# Mutating an antibody Fv against a UBC core domain

The target was a eukaryotic UBC core domain-containing protein, possibly just one domain of it.

Target sequence: MRHWTGTIIGPPNTVHDGRIYTLKIYCDENYPNKPPQVRFETRVAMNGVSDTGVVDLQRFPLLASWNREDTMEKVLVVLRREMASPANRKLPQPQEGTIY

Starting Fv: VH: QVQLKESGPGLVAPSQSLSITCTVSGFAPKYSFDHWVRQPPGKGLEWLGVIWTRDRERYNSALMSRVSISKDNSKSQVFLKMKSLQTDDTAMYYCARVDFPEVAFIPSMGYWGQGTSVTVSS VL: QAVVTQESALTTSPGETVTLTCRSSTGAVAGDVDVNWVQEKPDHLFTGLIGGTNNRLPGVPARFSGSLIGDKAALTITGAQTEDEAIYFCALERALGTVFGGGTKLTVL

The two are predicted to dock like this:
Amino acid sequence: MRHWTGTIIGPPNTVHDGRIYTLKIYCDENYPNKPPQVRFETRVAMNGVSDTGVVDLQRFPLLASWNREDTMEKVLVVLRREMASPANRKLPQPQEGTIY
Amino acid sequence: QVQLKESGPGLVAPSQSLSITCTVSGFAPKYSFDHWVRQPPGKGLEWLGVIWTRDRERYNSALMSRVSISKDNSKSQVFLKMKSLQTDDTAMYYCARVDFPEVAFIPSMGYWGQGTSVTVSS
Amino acid sequence: QAVVTQESALTTSPGETVTLTCRSSTGAVAGDVDVNWVQEKPDHLFTGLIGGTNNRLPGVPARFSGSLIGDKAALTITGAQTEDEAIYFCALERALGTVFGGGTKLTVL
Repeated sequence: MRHWTGTIIGPPNTVHDGRIYTLKIYCDENYPNKPPQVRFETRVAMNGVSDTGVVDLQRFPLLASWNREDTMEKVLVVLRREMASPANRKLPQPQEGTIY
Repeated sequence: QVQLKESGPGLVAPSQSLSITCTVSGFAPKYSFDHWVRQPPGKGLEWLGVIWTRDRERYNSALMSRVSISKDNSKSQVFLKMKSLQTDDTAMYYCARVDFPEVAFIPSMGYWGQGTSVTVSS
Repeated sequence: QAVVTQESALTTSPGETVTLTCRSSTGAVAGDVDVNWVQEKPDHLFTGLIGGTNNRLPGVPARFSGSLIGDKAALTITGAQTEDEAIYFCALERALGTVFGGGTKLTVL
């Protein structure tokens, strides 16, 4: 199993603005035919992310029907975009920079 | 493609302040993490701090009372200021950059300036 | 107040595999710490090699690899070349704070 570290800068005009989020992405031999496992290390409150930082890709429509053409970059882009969604844009957040 | 160049005073008297400017040229990502690192003669590297937005910085805790980092994106410049210099602040001073689009897989301190020598002597 | 420790010097020969290690005084190097490796050649030529513990940066030769071995971070050079003679620094990053190790001088004879 290979792992990568992903990083997201929180989008402007949100409670996430300027915050740095570090994620771990785990790929086994079935990637990209199967989606990666994704977990936030930096604490975040957003829909689709568990109390332990695990990302449920099924909660994100653009990732729920994973295609072999989808990439780890797309996962990060979709997660960042969802931070700016109405449900997440103003959601109270943990203290900046804390980790799980 | 990205190039960093430090410009500083060279010689500083003890107890005085240091200002070094890092000028960045080449591709300009939407975000960057700009680090300052120094290397005293014959010694290893000492991280001084990082800035990634105008109001978000992190500093080496041993030096944070004396170190300030700022940036001016309109001029593509990053600034290091240190106060109360002593002879053991003599070092090569480097800026280093991690280019960062909105998301990234590998933050890398891959771009380093050539360094500028600072000697603290009376 | 972590102290990051590296071997002060190692000697290898062309074609040999050598492993440099990086240990933290605060305990095992764990998944919440990103490990970077940087090469210094004469005259103050710094080049990033590894980011995110095990990810080779663009343009870095395939003989360089990063890993965690036991409670330490490691840089392995598989089939060392004479141009690999350099000083190698590890840096441990947590929440954008960075601590460099003391550097390992690698000699290739």

The site spanned strands carrying T5, T7, I8, I9, G18, I20 and K24, a helical surface from M72 to R80, and loop residues including D17 and E96. Antibody residues are marked VH or VL, and unmarked residues belong to the target. Numbering is sequential along each chain and follows no antibody scheme.

Nothing was measured in a lab: both the structures and the outcomes came from computer prediction. A script made each candidate from the best design so far, called the parent, which was replaced only when a candidate ranked higher.

## 1. VH R56N/V103F

In CDR-H2, VH R56 hydrogen-bonded to the D17 and G18 backbones and formed a salt bridge with E96. In CDR-H3, VH V103 nestled among I8, L76, V77 and R80. The predicted binding outlook was strongly negative. No reliable pose emerged, and the two effects could not be separated.

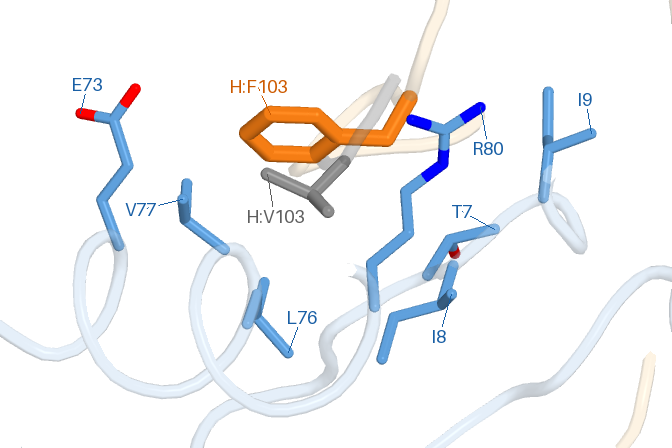
VH V103F is shown with the old side chain gray, the new one orange, and target residues including I8, L76, V77 and R80 blue. Here and below, any dashes link polar atoms that lie close in one sampled model; the discussion ignores those that don't recur across predictions.

## 2. VL R94H

VL R94, in CDR-L3, only grazed I99. Predicted binding stayed put. Histidine found no steady contact, and VL L96 lost its packing against I20, suggesting that neither original contact contributed much.

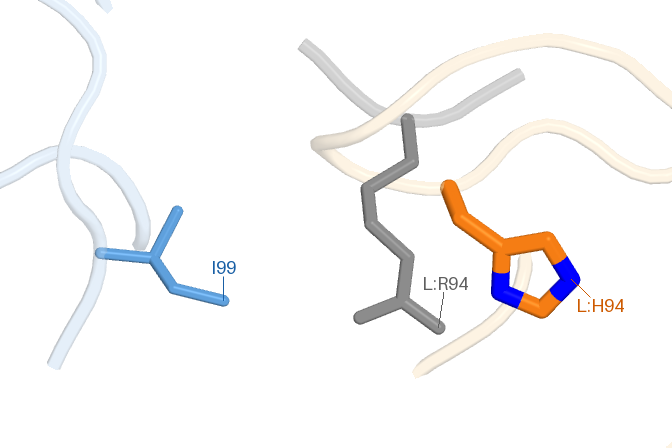
VL R94H is shown beside target I99.

## 3. VH E102L/VL N55I

VH E102, in CDR-H3, made a backbone hydrogen bond with I9 and a salt bridge with R80, while VL N55, in CDR-L2, brushed W4. The pair made predicted binding weaker. Removing the charge opposite R80 was a plausible cause, but there was no trustworthy pose and neither mutation was tested alone.

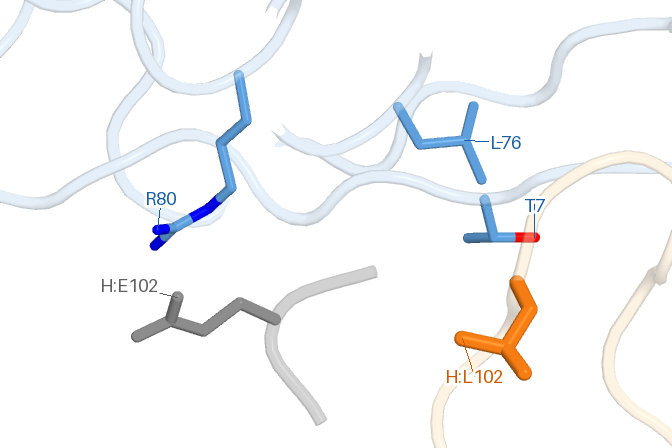
VH E102L is overlaid on the parent's pose near target T7, L76 and R80.

## 4. VH V103F

VH V103 sat where strand residue I8 met helix residues L76, V77 and R80. Set against the parent, this variant's predicted binding was far inferior. It could not be placed reliably, perhaps because the ring was too large for valine's niche. This mutation alone could have accounted for candidate 1.

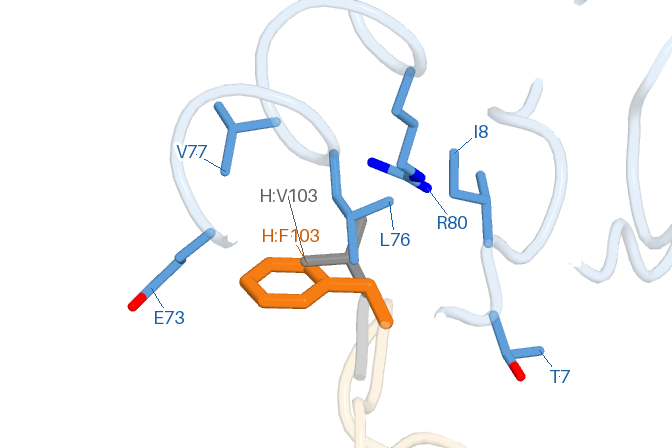
VH V103F is shown among target I8, L76, V77 and R80.

## 5. VH A104I/F105V

In CDR-H3, VH A104 paired its backbone with T7, and VH F105 lay against I25, M72, E73 and L76. The predicted binding outlook was positive, and both mutations were carried forward.

VH I104 kept the backbone bond, and VH V105 touched W4, M72 and E73. VH I106 also reached W4, while VH F33 shifted from I9 to T7. Two beta-branched residues may have suited the loop's strand-like pairing, though neither could be credited alone.

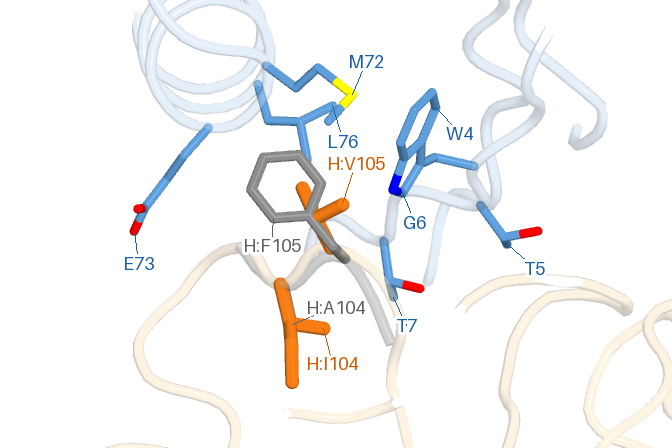
VH A104I/F105V is shown with target W4, T7, M72, E73 and L76.

## 6. VL D32I

VL D32, in CDR-L1, made only glancing contact with E41. Modelled binding was essentially unchanged, so the parent stayed. Isoleucine remained peripheral, and although VL R94 gained an E41 salt bridge and packing against I99, these brought no evident benefit.

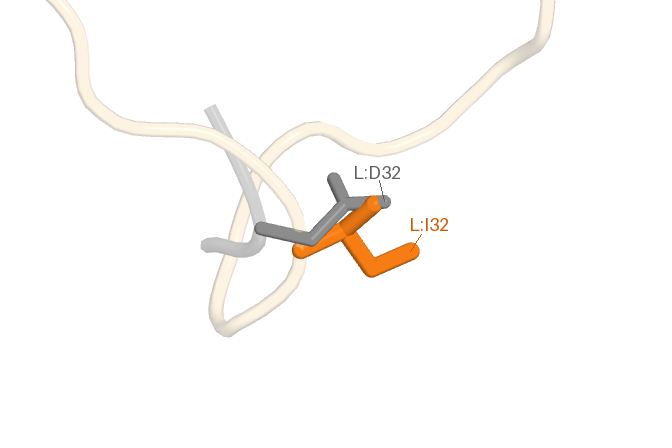
VL D32I is shown with no target residue near enough to draw.

## 7. VH R56I

VH R56 linked the D17 and G18 backbones with the E96 side chain. The mutation made predicted binding much weaker. Isoleucine retained only packing against E96, and VH W52 lost its hydrogen bond to G18. VH R54 took over the salt bridge, which apparently could not make up for the lost backbone bonds.

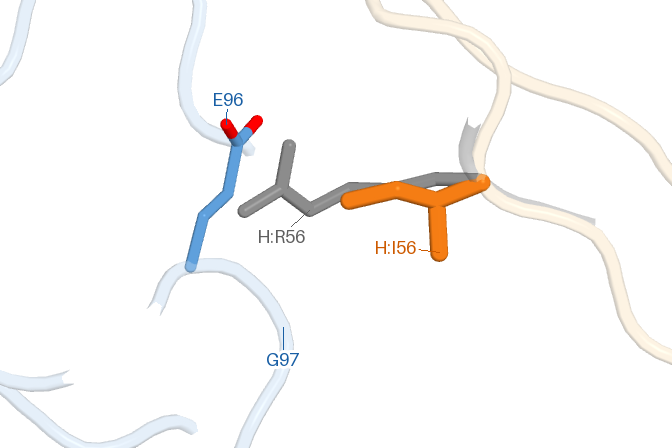
VH R56I is shown near target E96 and G97, with the parent overlaid on the new pose.

## 8. VL D34N

VL D34, in CDR-L1, packed against and hydrogen-bonded to T5, and formed a salt bridge with K24. Compared with the parent, the variant's computed binding was inferior. Asparagine hydrogen-bonded to both residues but could not form the salt bridge. Because the two side chains are similar in size, charge was probably what mattered.

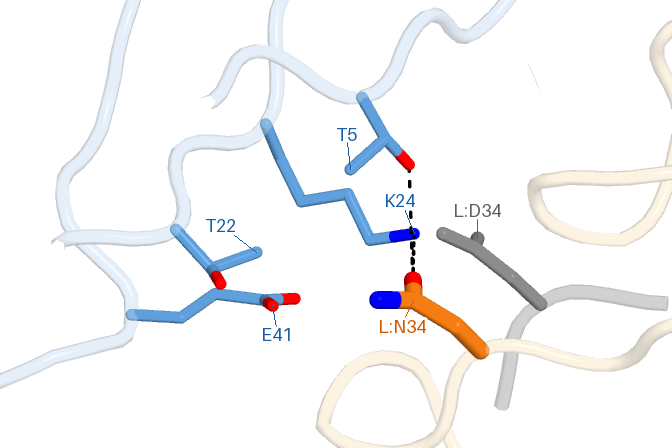
VL D34N is shown with target T5, T22, K24 and E41.

## 9. VH E102Y/VL N54K

VH E102 held the I9 backbone and paired with R80's charge, while VL N54, in CDR-L2, scarcely reached target residue H3. The predicted binding outlook was strongly negative. Tyrosine kept the backbone bond and R80 packing without the salt bridge, and lysine stayed marginal. As in candidate 3, the missing acid was a likely but unisolated cause.

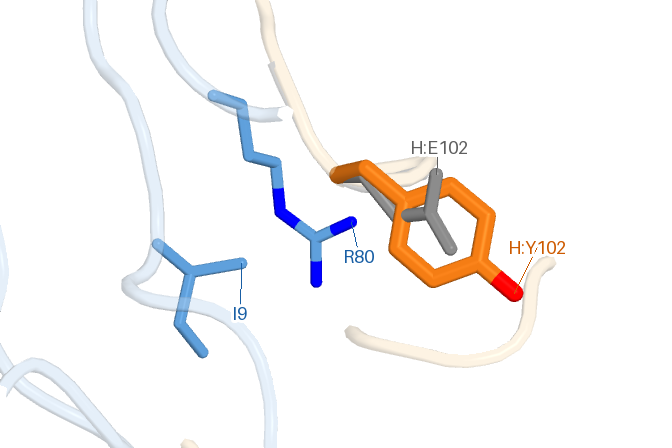
VH E102Y is shown beside target I9 and R80.

## 10. VH V103F/VL R94H

VH V103 occupied its niche between I8 and the helix, and VL R94 skimmed E41 and I99. Predicted binding went down. Phenylalanine lay on E73, L76 and V77, giving up I8 and R80, while histidine had no stable partner. VH V105 lost M72 and VH I106 lost W4. Candidates 2 and 4 pointed to the ring as the likelier cause.

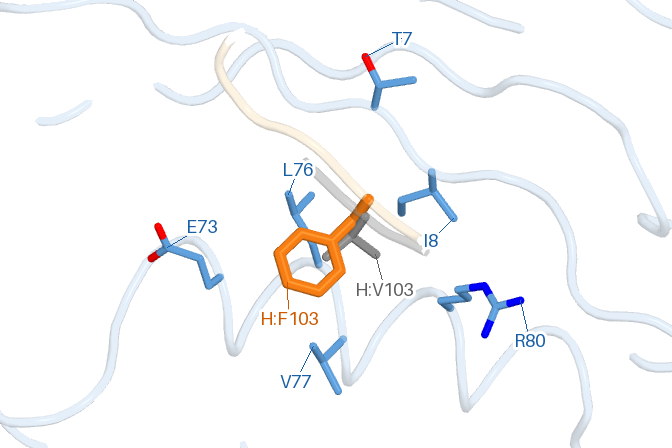
VH V103F is shown with target I8, E73, L76, V77 and R80.

## 11. VH W52D

VH W52, in CDR-H2, donated a hydrogen bond to the G18 backbone and rested on I20. The mutation made modelled binding weaker. Aspartate still touched I20 but lost the bond, and VH R56 let go of D17, although VH R54 gained contacts. Tryptophan may therefore have helped position its neighbours too.

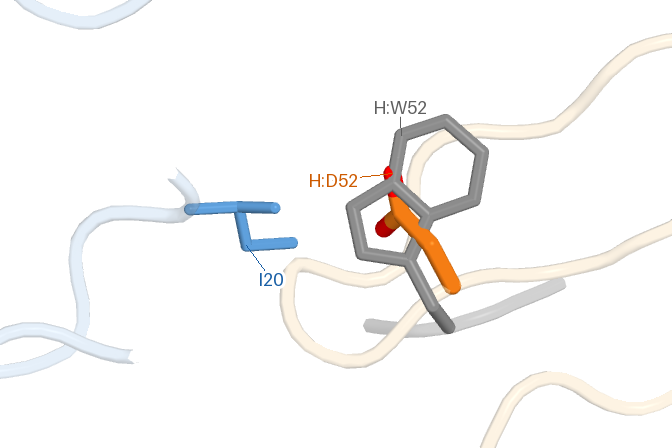
VH W52D is shown beside target I20, with the parent overlaid on the new pose.

## 12. VH T53L

VH T53, in CDR-H2, lightly touched G18. Against the parent, the variant's predicted binding was superior, and it became the new parent. Leucine packed against both I9 and G18. Its longer nonpolar side chain probably covered more of the strand surface, outweighing the packing VH R56 lost against E96.

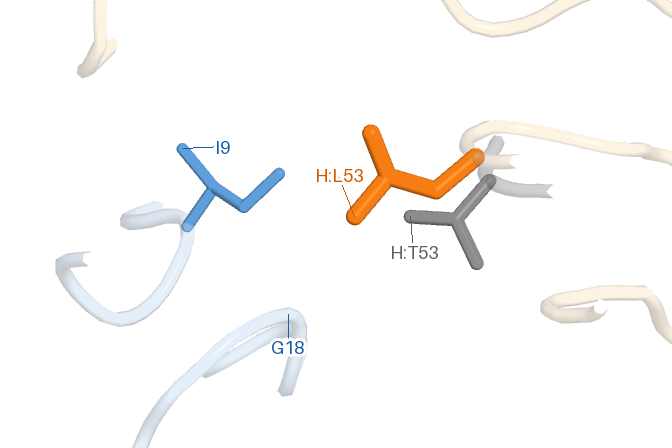
VH T53L is shown with target I9 and G18.

## 13. VH R56S

VH R56 now hydrogen-bonded to the D17 backbone, lay against G18 and paired with E96. The computed binding outlook was negative. Serine merely brushed G18, and VH L53 lost I9. Although polar, serine was presumably too short to reach arginine's partners, and it offered no charge.

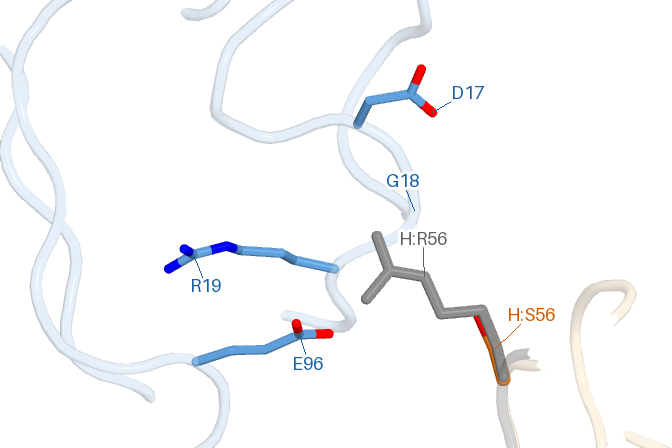
VH R56S is shown with target D17, G18, R19 and E96.

## 14. VH V103F

In this parent, VH V103 still contacted I8, L76, V77 and R80. Predicted binding fell. The ring again traded I8 and R80 for E73, and a contact gained between VH F100 and T7 did not compensate. Phenylalanine seemed to ride on the helix, whereas valine bridged helix and strand.

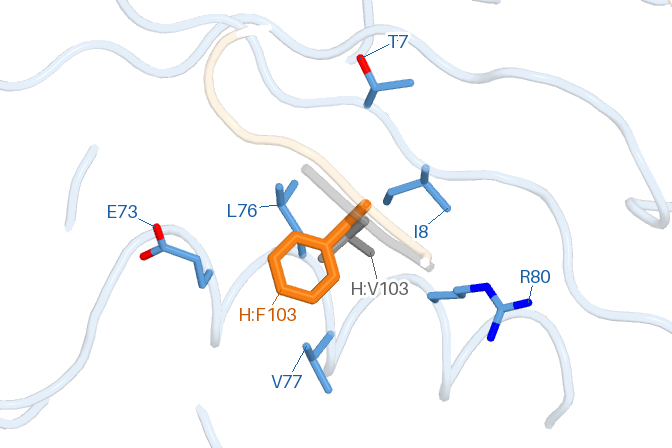
VH V103F is shown near target T7, I8, E73, L76, V77 and R80.

## 15. VH V103W/I104S

VH V103 spanned I8 and the helix, while VH I104 paired with the T7 backbone. Together the mutations made predicted binding much weaker. Tryptophan touched only E73, L76 and V77, serine kept the backbone bond, and VH L53 lost I9 and G18. Excess bulk was again a plausible cause, though serine may have contributed.

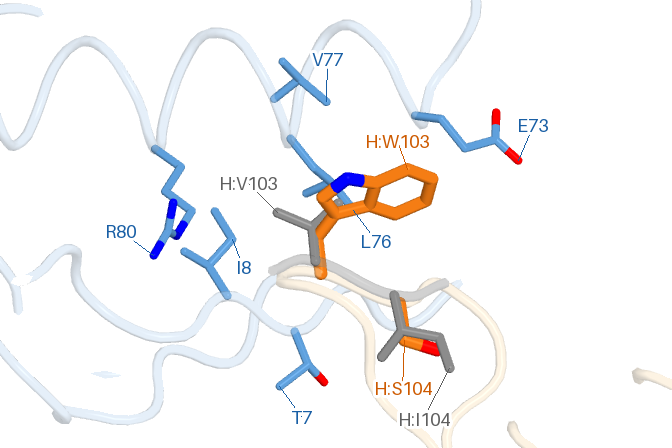
VH V103W/I104S is shown with target T7, I8, E73, L76, V77 and R80.

## 16. VL D32E/A95N

VL D32 hovered at the edge of K24 and E41, and VL A95, in CDR-L3, had no consistent contact. Set against the parent, the variant's expected binding was superior, and both mutations were kept.

Glutamate, one carbon longer than aspartate, formed a salt bridge with R39 despite the like charge of nearby E41. Asparagine hydrogen-bonded to the G97 backbone and packed against I99. Either or both could have produced the gain.

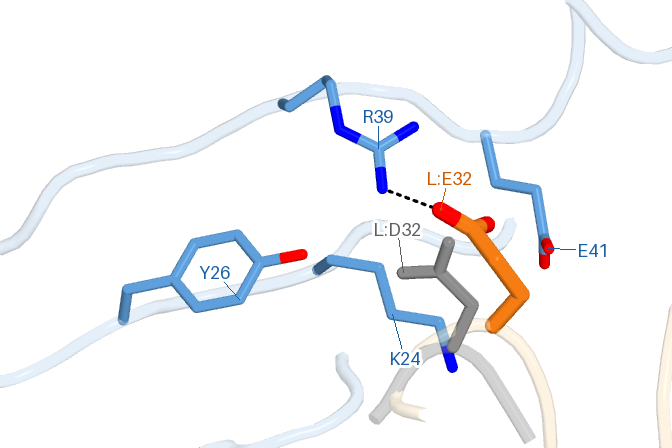
VL D32E is shown with target K24, Y26, R39 and E41.

## 17. VH R56Y

VH R56 engaged D17, G18 and E96. The modelled binding outlook was negative. Tyrosine preserved the D17 hydrogen bond and G18 packing but not the salt bridge, suggesting that charge mattered here too. Other contacts also shifted, including the loss of VH E102's backbone bond to I9 and VH V103's contact with I8.

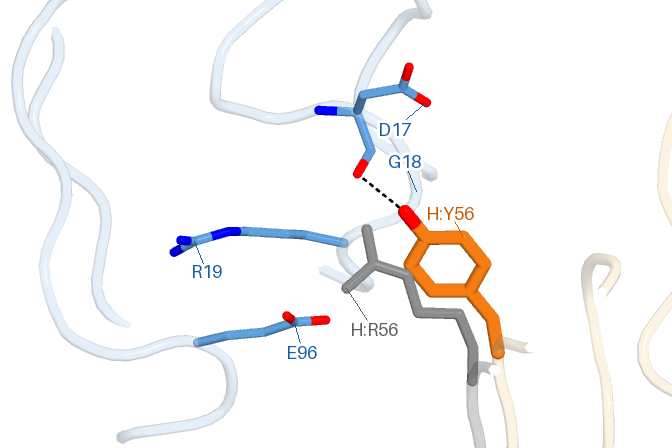
VH R56Y is shown beside target D17, G18, R19 and E96.

## 18. VH W52E

VH W52 hydrogen-bonded to G18 and covered I20. Predicted binding dropped sharply. Glutamate kept only the I20 contact, VH R56 moved from D17 and G18 onto I20, and VH E102 lost its R80 salt bridge. Like aspartate, glutamate probably could not replace a broad ring that also donates a hydrogen bond.

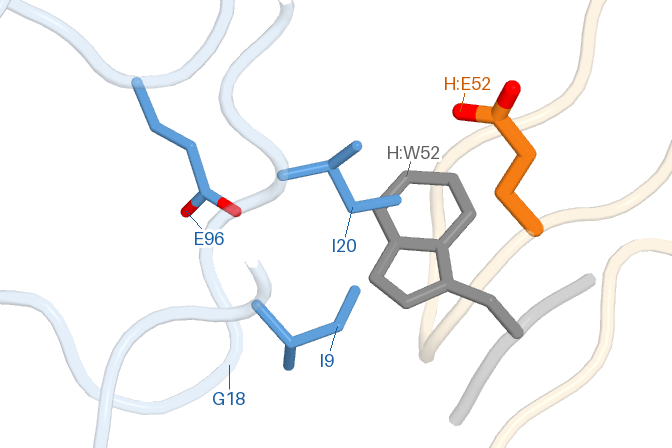
VH W52E is shown with target I9, G18, I20 and E96.

## The final design and what the target wants

The best design was candidate 16, carrying VH T53L/A104I/F105V and VL D32E/A95N. Its predicted binding was far better than that of the starting Fv, with moderate confidence in the modelled interface.

Final Fv: VH: QVQLKESGPGLVAPSQSLSITCTVSGFAPKYSFDHWVRQPPGKGLEWLGVIWLRDRERYNSALMSRVSISKDNSKSQVFLKMKSLQTDDTAMYYCARVDFPEVIVIPSMGYWGQGTSVTVSS VL: QAVVTQESALTTSPGETVTLTCRSSTGAVAGEVDVNWVQEKPDHLFTGLIGGTNNRLPGVPARFSGSLIGDKAALTITGAQTEDEAIYFCALERNLGTVFGGGTKLTVL

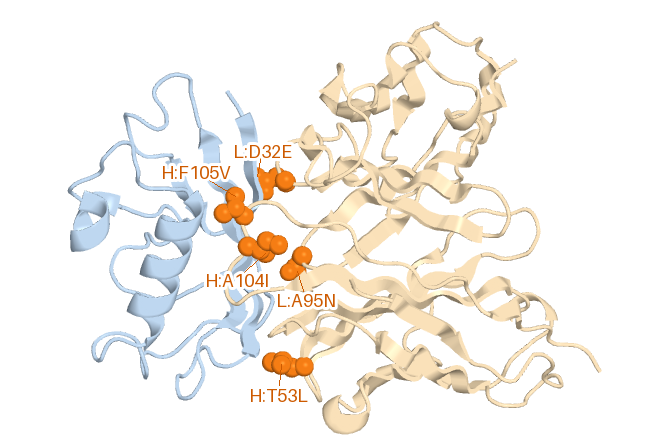
The final complex is shown with the target pale blue, the Fv pale orange, and side chains that differ from the start as orange spheres.

The predictions favored a CDR-H3 that paired its backbone with T7 and I9, with an acid at VH 102 facing R80 and a compact valine at VH 103. Isoleucine and valine at VH 104 and 105 were favored as a pair. In CDR-H2, they favored tryptophan at VH 52 for G18 and I20, leucine at VH 53 for I9, and arginine at VH 56 for both the D17 backbone and E96. In VL, they favored aspartate at 34 opposite K24, plus the combination of glutamate at 32 and asparagine at 95, reaching R39 and G97.

The predictions argued against aromatic bulk at VH 103, acids at VH 52, replacing VH R56, and neutralizing VL D34 or, less certainly, VH E102. Overall, they rewarded keeping these anchors while extending contact around them.